# Mutating a nanobody against PhnP

A tyrosine on a strand of PhnP, a phosphonate metabolism protein from Pseudomonadota, sits between two loops of our starting nanobody. What does the surface around it ask of a binder? All structures and binding effects here are computed, not measured, and may be mistaken.

Target sequence: MTTFTFLGTGSSSQVPVYNCDCPACQRARSDESWVRRPCSAMLENTHGKWLIDSGLMDLTTRFAPHELKGILQTHYHADHAQGLLHLRWGVGLKIPVYGPIDEVGFADLYKNSGILDFQPGFSPFDTQRFPDFSVMAIPLQHSKPTVGYLISTFAGENLAYLTDTCGLADDVMQFLSALPLKYAIVDCSYPPATQPRNHNDLTQALAILAQLSPEQGFLTHIDHRVDAYLMEYPEALPPDVYLAKDGMQLVL

Starting nanobody: EVQLVESGGGLVQPGGSLRLSCAASGFSISSYYMAWFRQAPGKEREFVAESPKPGITDYGASVVGRFTMSRDDSKNTVYLQMNSLRAEDTAVYYCAARTATDRSDEYPYWGQGTLVTVSS

Backbone model:
Amino acid sequence: MTTFTFLGTGSSSQVPVYNCDCPACQRARSDESWVRRPCSAMLENTHGKWLIDSGLMDLTTRFAPHELKGILQTHYHADHAQGLLHLRWGVGLKIPVYGPIDEVGFADLYKNSGILDFQPGFSPFDTQRFPDFSVMAIPLQHSKPTVGYLISTFAGENLAYLTDTCGLADDVMQFLSALPLKYAIVDCSYPPATQPRNHNDLTQALAILAQLSPEQGFLTHIDHRVDAYLMEYPEALPPDVYLAKDGMQLVL
Amino acid sequence: EVQLVESGGGLVQPGGSLRLSCAASGFSISSYYMAWFRQAPGKEREFVAESPKPGITDYGASVVGRFTMSRDDSKNTVYLQMNSLRAEDTAVYYCAARTATDRSDEYPYWGQGTLVTVSS
């Protein structure tokens, strides 16, 4: 059995946003279940744990030694890689780090990698096999080199993790739409009809999910303005589309 | 008549485990968000977990990694597996149900609760 856990579901500003008094940020201050940490996730099976993005600052306390079998970066913006700044200084082990081709990476991590074992970057649609599942790198549309991940269990269940992006290219949409997707997870950073450049608004995210037609769809990379909108309009999500929250778990 | 009946509560030592059950009658849970809440004496009711469908679960921050919620829609029953129990987990545990169109903080259906005591 493979499980997928949302570790963080927020945008770069997180929720609550520093010094923001909007209803969503007030709710998150009074109810920790609405806090949104940097966008990240984890896969787990009987063979270990695999981290998707590394923006959480508590990675050294979150994983026991040797429990973390690999790291899958979507891209190297700070909120997706900053936790590596501490983790790299571990001792006595190596952790493979996968991700898109990116000559720059983040900060000085390539020069001073420590226990991080950076692998050759993925070309579009490259695959990597792990115990009991594989991933395929899905090219995404973002301001840095960015991939999403199509996660396929050997029993045939598919999860598409599509953050960070503004829309999907036609060839990506055609490819993913042809697959039976148990879950699809899409970047949703803005309220409806805001037409952003680097992330989806709710209108775009729902259109992507409708076209992909997964059994269940999920919105992640949530900004406080999206939370505030859905507090007012909870019925805005169609059936079988859910708003992800930190700690939410999916069984593949 | 809609009913939710919890069972499986009791006394357990710190570090121990318990499994709670909630049997639903008068409706099919397959169309419902099923949830667990708890309330310690003198405290406000606290969210524990919610599941809209088998295989999808949202956890409260205080229990993530220790508690596992599951549901068996064919038996009209939900479960809460509680591991690594702490004194702070002492509470009455409630099963609750809502639909997708109910607000996430408004549950129209509740069980009577089952007491869990974590004490050496």

Numbering runs sequentially along each chain, without an antibody scheme. The tyrosine is target Y242, touched by the nanobody's CDR1 and CDR2. Each design mutates the template, meaning the best nanobody so far, and is compared with it.

## 1. G55P

What does proline do in CDR2? With G55P, predicted affinity falls sharply, and no reliable pose emerges. The glycine made a backbone hydrogen bond with target V251. Proline has no amide hydrogen and restricts the backbone, and either property could disrupt that pairing.

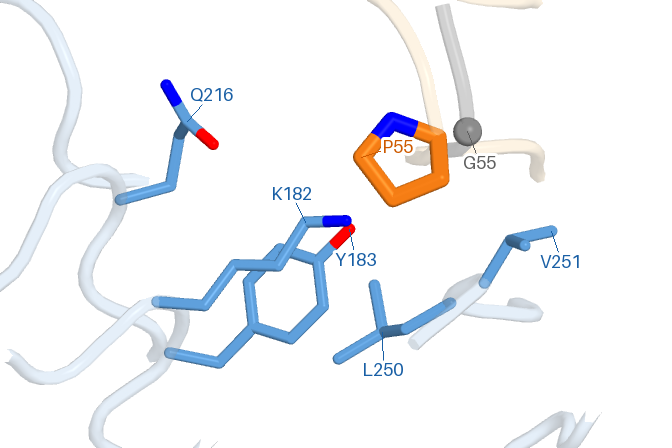
G55P overlaid on the earlier pose near target Y183 and V251, with the old side chain gray, the new one orange and target residues blue. Each close-up shows one of several predicted models, with close polar atoms joined by dashes; the text goes by what most predictions agree on, which may be fewer bonds.

## 2. G55V/D58E

Can CDR2 take two larger side chains, G55V/D58E? Predicted affinity drops steeply, and the model cannot place the nanobody with confidence. G55 paired with target V251, while D58 lay against target M248 and K245, forming a salt bridge with the lysine. Glutamate keeps the charge but reaches farther. Either addition might crowd the interface.

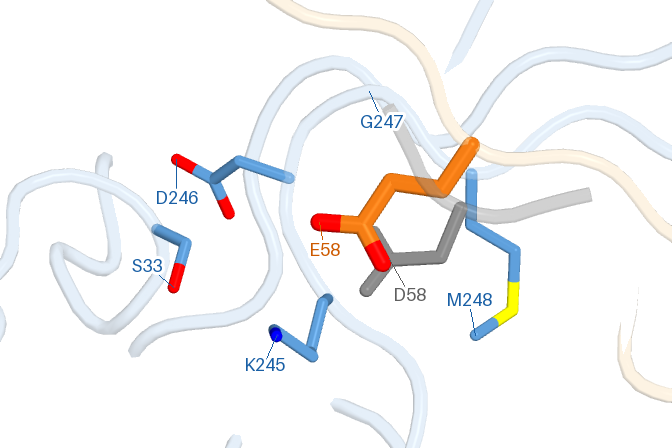
D58E beside target K245 and M248.

## 3. Y33H

Will another ring serve in CDR1? Y33H brings a large fall in predicted affinity and leaves the pose uncertain. Y33 rested against target Y242, and the smaller, more polar histidine may be a poorer partner for that aromatic surface.

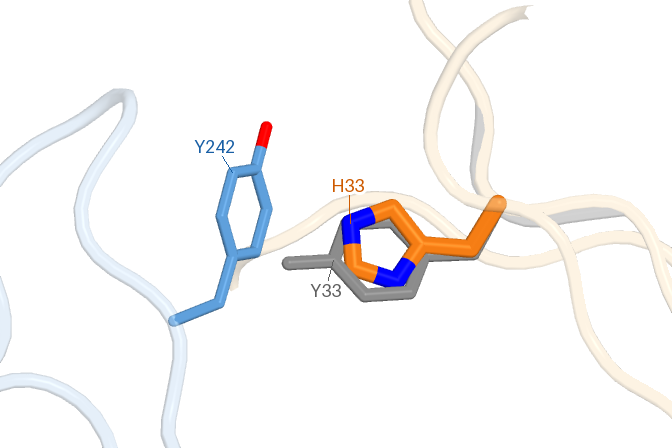
Y33H overlaid on the earlier pose beside target Y242.

## 4. I56F/Y59D

How does CDR2 respond to I56F/Y59D? Predicted affinity falls a long way, again without a dependable pose. I56 nestled among target Y183, Q216, F218 and L250, and Y59 lay against target Q249. A rigid ring may not fit the first site, and aspartate offers little surface to the second, but we cannot separate these effects.

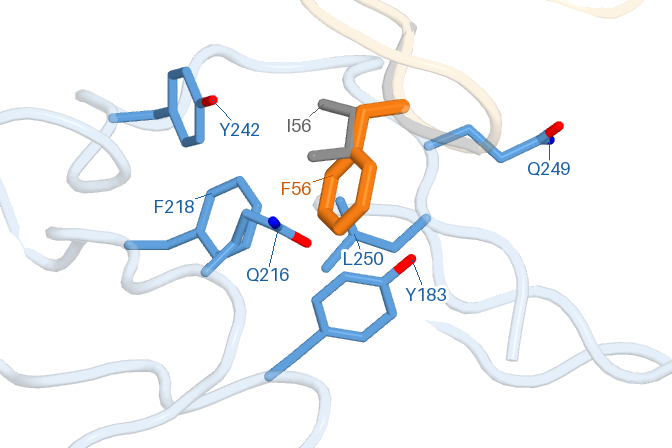
I56F overlaid on the earlier pose among target Y183, Q216, F218 and L250.

## 5. D102T

What happens with D102T in CDR3? Predicted affinity rises, and this becomes the template. Neither residue holds a lasting contact with the target, so contacts do not explain the gain. Removing a negative charge might help at a site containing several acidic residues, or the loop might settle differently.

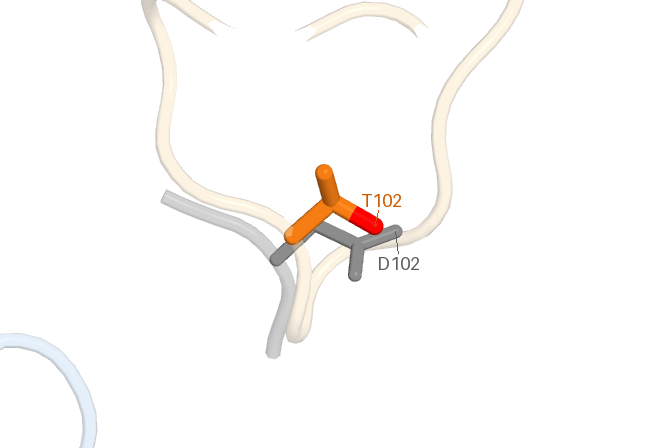
D102T, with no target residue near enough to draw.

## 6. D58A/S104A

And two alanines, D58A/S104A? Predicted affinity rises greatly, and both are carried forward. In CDR2, A58 gives up the salt bridge to target K245 but stays against target M248. In CDR3, A104 settles onto target W34, which serine only grazed. Small nonpolar groups plausibly suit the methionine and tryptophan, though neither mutation can claim the gain alone.

Elsewhere, binder F47 meets target S33, and binder A61 leaves target E32. Binder R103 reaches target M231, while also approaching the like charge of target R27.

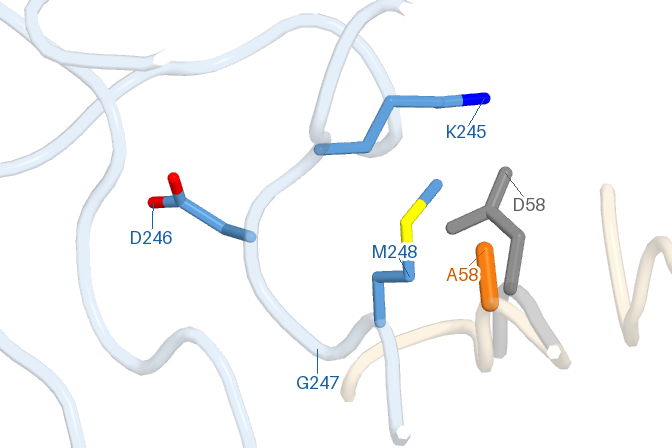
D58A beside target K245 and M248.

## 7. R103K/D105S

What follows from R103K/D105S in CDR3? A large fall in predicted affinity. R103 rested on target M231, whereas lysine only brushes it and target P234. D105 formed a salt bridge with target R27 and lay against target W34, and serine keeps neither contact. Losing that anchor is a likely cause, although the looser fit at 103 may contribute.

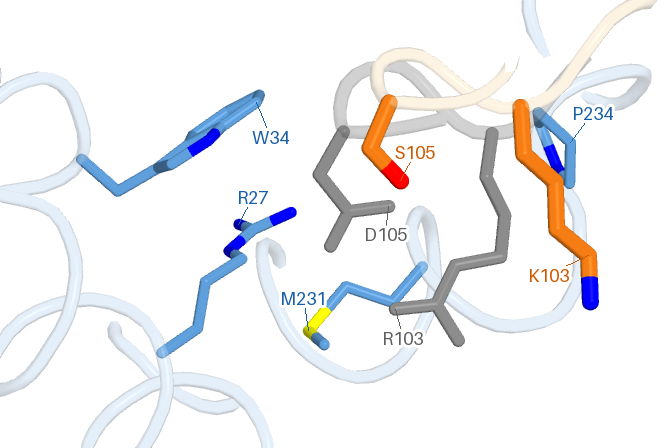
R103K and D105S near target R27, W34, M231 and P234.

## 8. Y33F/T57I

Suppose we remove two hydroxyls with Y33F/T57I? Predicted affinity falls. F33 still lies against target Y242, and I57 preserves the threonine's backbone hydrogen bond to target Q249. Binder K53 even gains a salt bridge to target D240, and binder T101 touches target E235. The contacts leave this loss unexplained.

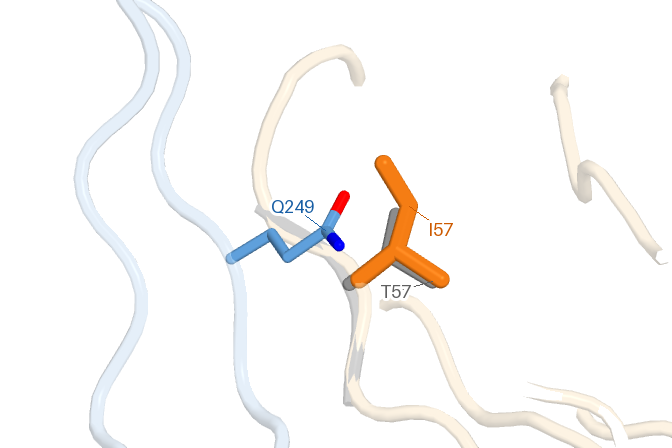
T57I beside target Q249.

## 9. G55T/T102V

What about G55T/T102V, which moves a threonine into CDR2 and takes one out of CDR3? Predicted affinity rises, giving us a new template. T55 keeps the backbone bond to target V251, adds packing against it, and hydrogen-bonds to target Y183. V102, like the threonine before it, only skims target P234. Binder K53 also gains a salt bridge to target D240 and contact with Y242. The new contacts suggest that T55 matters more than V102, though the two arrive together.

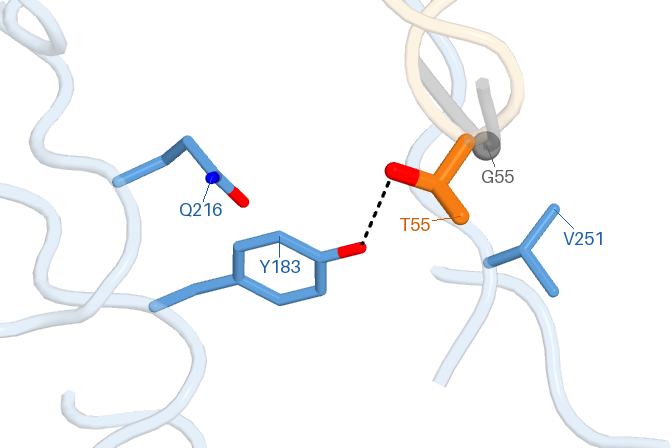
G55T among target Y183, Q216 and V251.

## 10. Y59H/D105G

How does Y59H/D105G fare? Predicted affinity falls heavily. In the template, Y59 makes a backbone hydrogen bond with target G247 and leans on target Q249, but histidine merely grazes G247. Glycine at 105 loses the salt bridge to target R27 and most of the contact with target W34. Both CDR2 and CDR3 appear to loosen, despite a new hydrogen bond from binder R103 to the backbone of target M231.

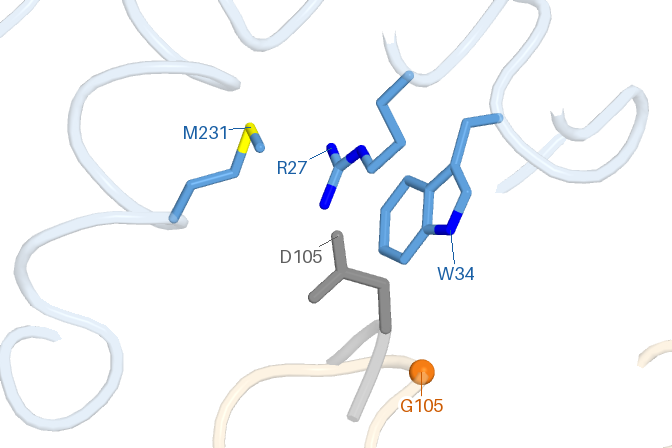
D105G near target R27, W34 and M231.

## 11. T55V/A104S

What if a hydroxyl leaves one position and appears at another, as in T55V/A104S? Predicted affinity goes down. Valine has nearly threonine's shape and keeps both contacts with target V251, but it can only touch target Y183, with no hydrogen bond. S104 stays against target W34, though with a more polar surface. Either change could cost something. Valine does fit at 55 here, so its bulk alone may not explain design 2.

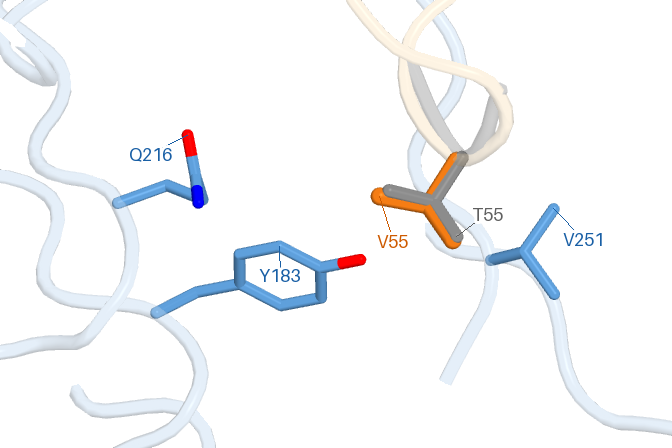
T55V among target Y183, Q216 and V251.

## 12. T55G/V102S

Where does trimming two side chains with T55G/V102S lead? To a fall in predicted affinity. Glycine retains only the backbone bond to target V251, losing the packing there and the hydrogen bond to target Y183. Position 102 stays marginal to target P234, so 55 is the likelier source. Meanwhile, binder K53 trades target Y242 for Q216, and binder T101 meets target E235.

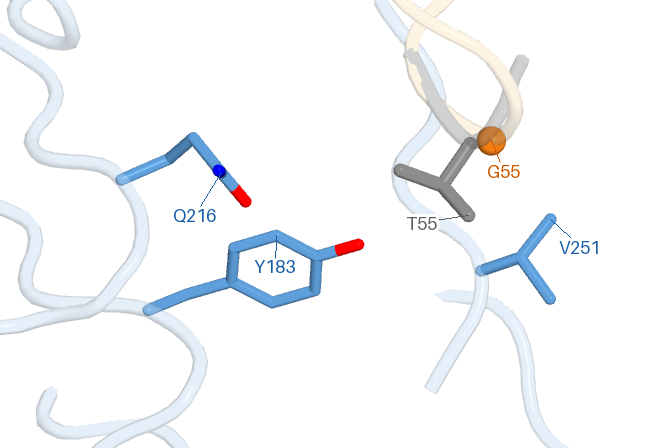
T55G among target Y183, Q216 and V251.

## 13. A58V/R103H

What is the effect of A58V/R103H? Predicted affinity is far lower. V58 touches target M248 as alanine did. H103 replaces arginine's packing on target M231 with a hydrogen bond to its backbone and contact with target P234. The telling change is at unmutated binder D105, which loses target R27 and W34 entirely. Either mutation may have shifted CDR3 away from that anchor.

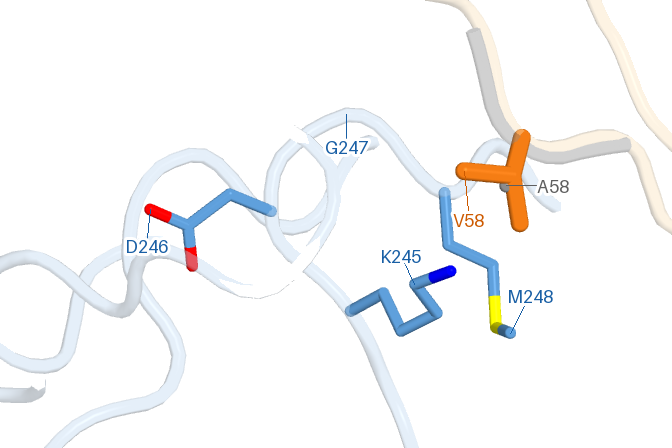
A58V beside target K245 and M248.

## 14. K53M

Can methionine stand in for lysine in CDR2? K53M causes a steep fall in predicted affinity. The salt bridge to target D240 and the contact with target Y242 give way to contact with target Q216, and binder Y59 loses its backbone bond to target G247. Both side chains are long and flexible, so this single mutation points to the positive charge as what helps seat the loop.

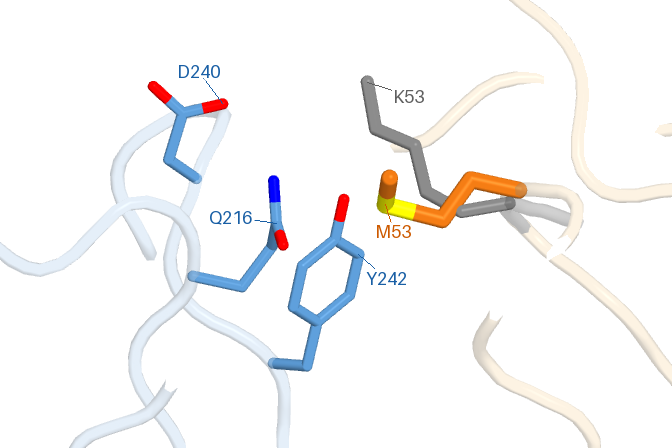
K53M near target Q216, D240 and Y242.

## 15. T55G/T57I

What if both threonines facing the target strand are replaced, in T55G/T57I? Predicted affinity declines. The backbone bonds to target V251 and Q249 survive, but position 55 loses its side-chain contacts with target Y183 and V251, and binder K53 comes off target Y242. As in design 12, backbone pairing alone seems to offer less than pairing plus a fitted side chain.

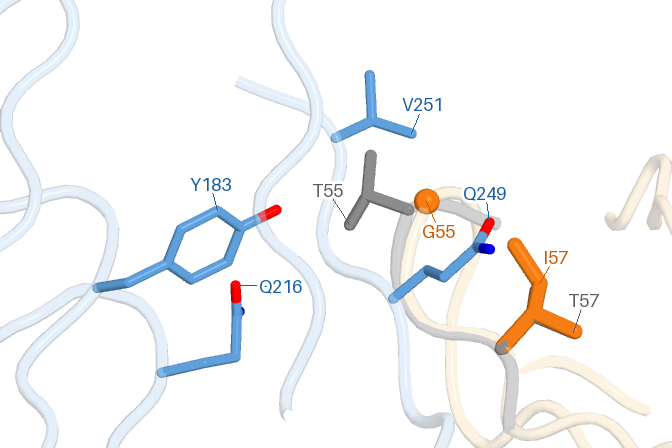
T55G and T57I near target Y183, Q249 and V251.

## 16. Y33I/T57I

How do two isoleucines, Y33I/T57I, compare? Predicted affinity falls. I33 fails to hold the tyrosine's contact with target Y242, while I57 keeps its backbone bond to target Q249. Binder K53 also leaves Y242, and binder Y59 loses its bond to target G247. A branched chain may lack the reach of a ring, although T57I could share the cost.

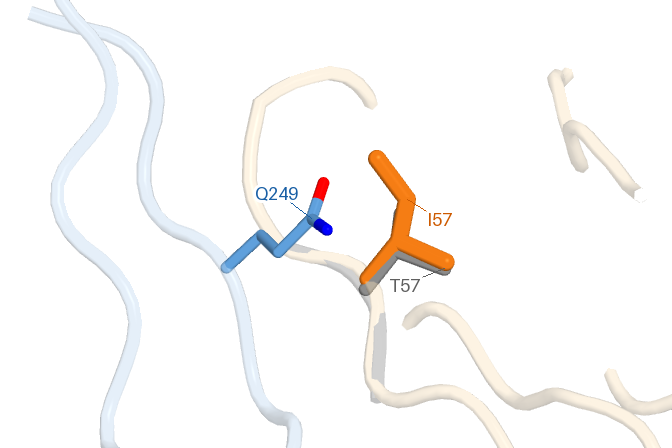
T57I next to target Q249.

## 17. Y33F

What does Y33F do by itself? Predicted affinity is essentially unchanged, and the template stays. Phenylalanine keeps the contact with target Y242, although binder K53 loses its own. The hydroxyl therefore looks dispensable. This also suggests that T57I caused the fall in design 8, albeit on an earlier template.

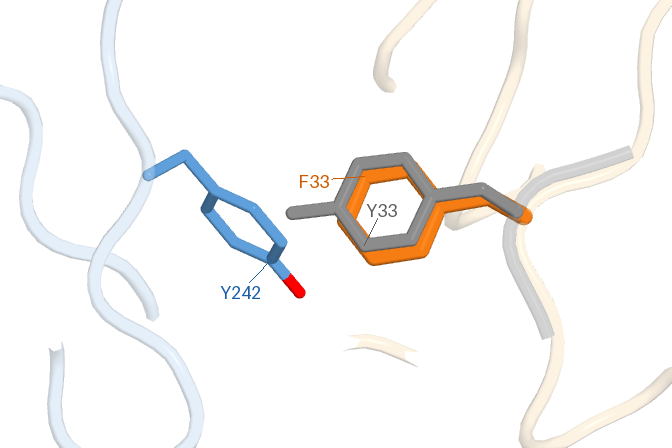
Y33F beside target Y242.

## What does this target want?

The best nanobody is design 9, carrying G55T/D58A/D102V/S104A. Its predicted affinity is far above that of the start, and its interface is modelled with confidence.

Final nanobody: EVQLVESGGGLVQPGGSLRLSCAASGFSISSYYMAWFRQAPGKEREFVAESPKPTITAYGASVVGRFTMSRDDSKNTVYLQMNSLRAEDTAVYYCAARTATVRADEYPYWGQGTLVTVSS

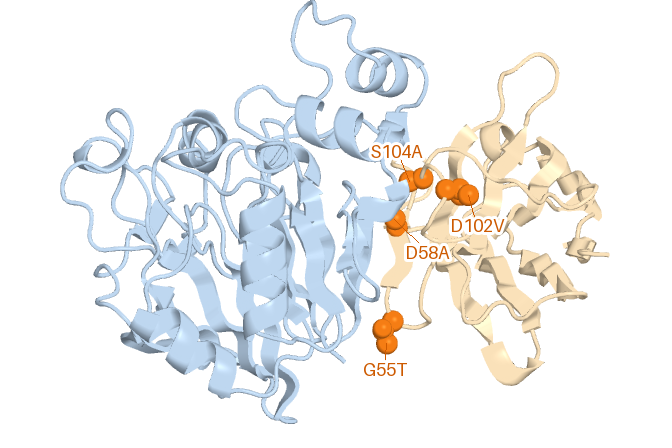
The final complex, with the target pale blue, the nanobody pale orange and side chains that differ from the start as orange spheres.

The predictions favor a CDR2 whose backbone pairs with target V251, Q249 and G247 through binder positions 55, 57 and 59. Threonine suits 55, where it also hydrogen-bonds to target Y183. The favored loop keeps I56 against target F218 and L250, threonine at 57, a small alanine at 58 against target M248, and tyrosine at 59. Target D240 calls for the positive charge of binder K53, and target Y242 for tyrosine or phenylalanine at binder position 33.

In CDR3, the predictions favor D105 paired with target R27, alanine at 104 against target W34, arginine at 103 against target M231, and an uncharged residue at 102. They argue against proline at 55, histidine at 33, methionine at 53, and changes that remove or displace D105. Preferences at 56 through 59 and at 103 through 105 are less certain, because those positions only ever change alongside another.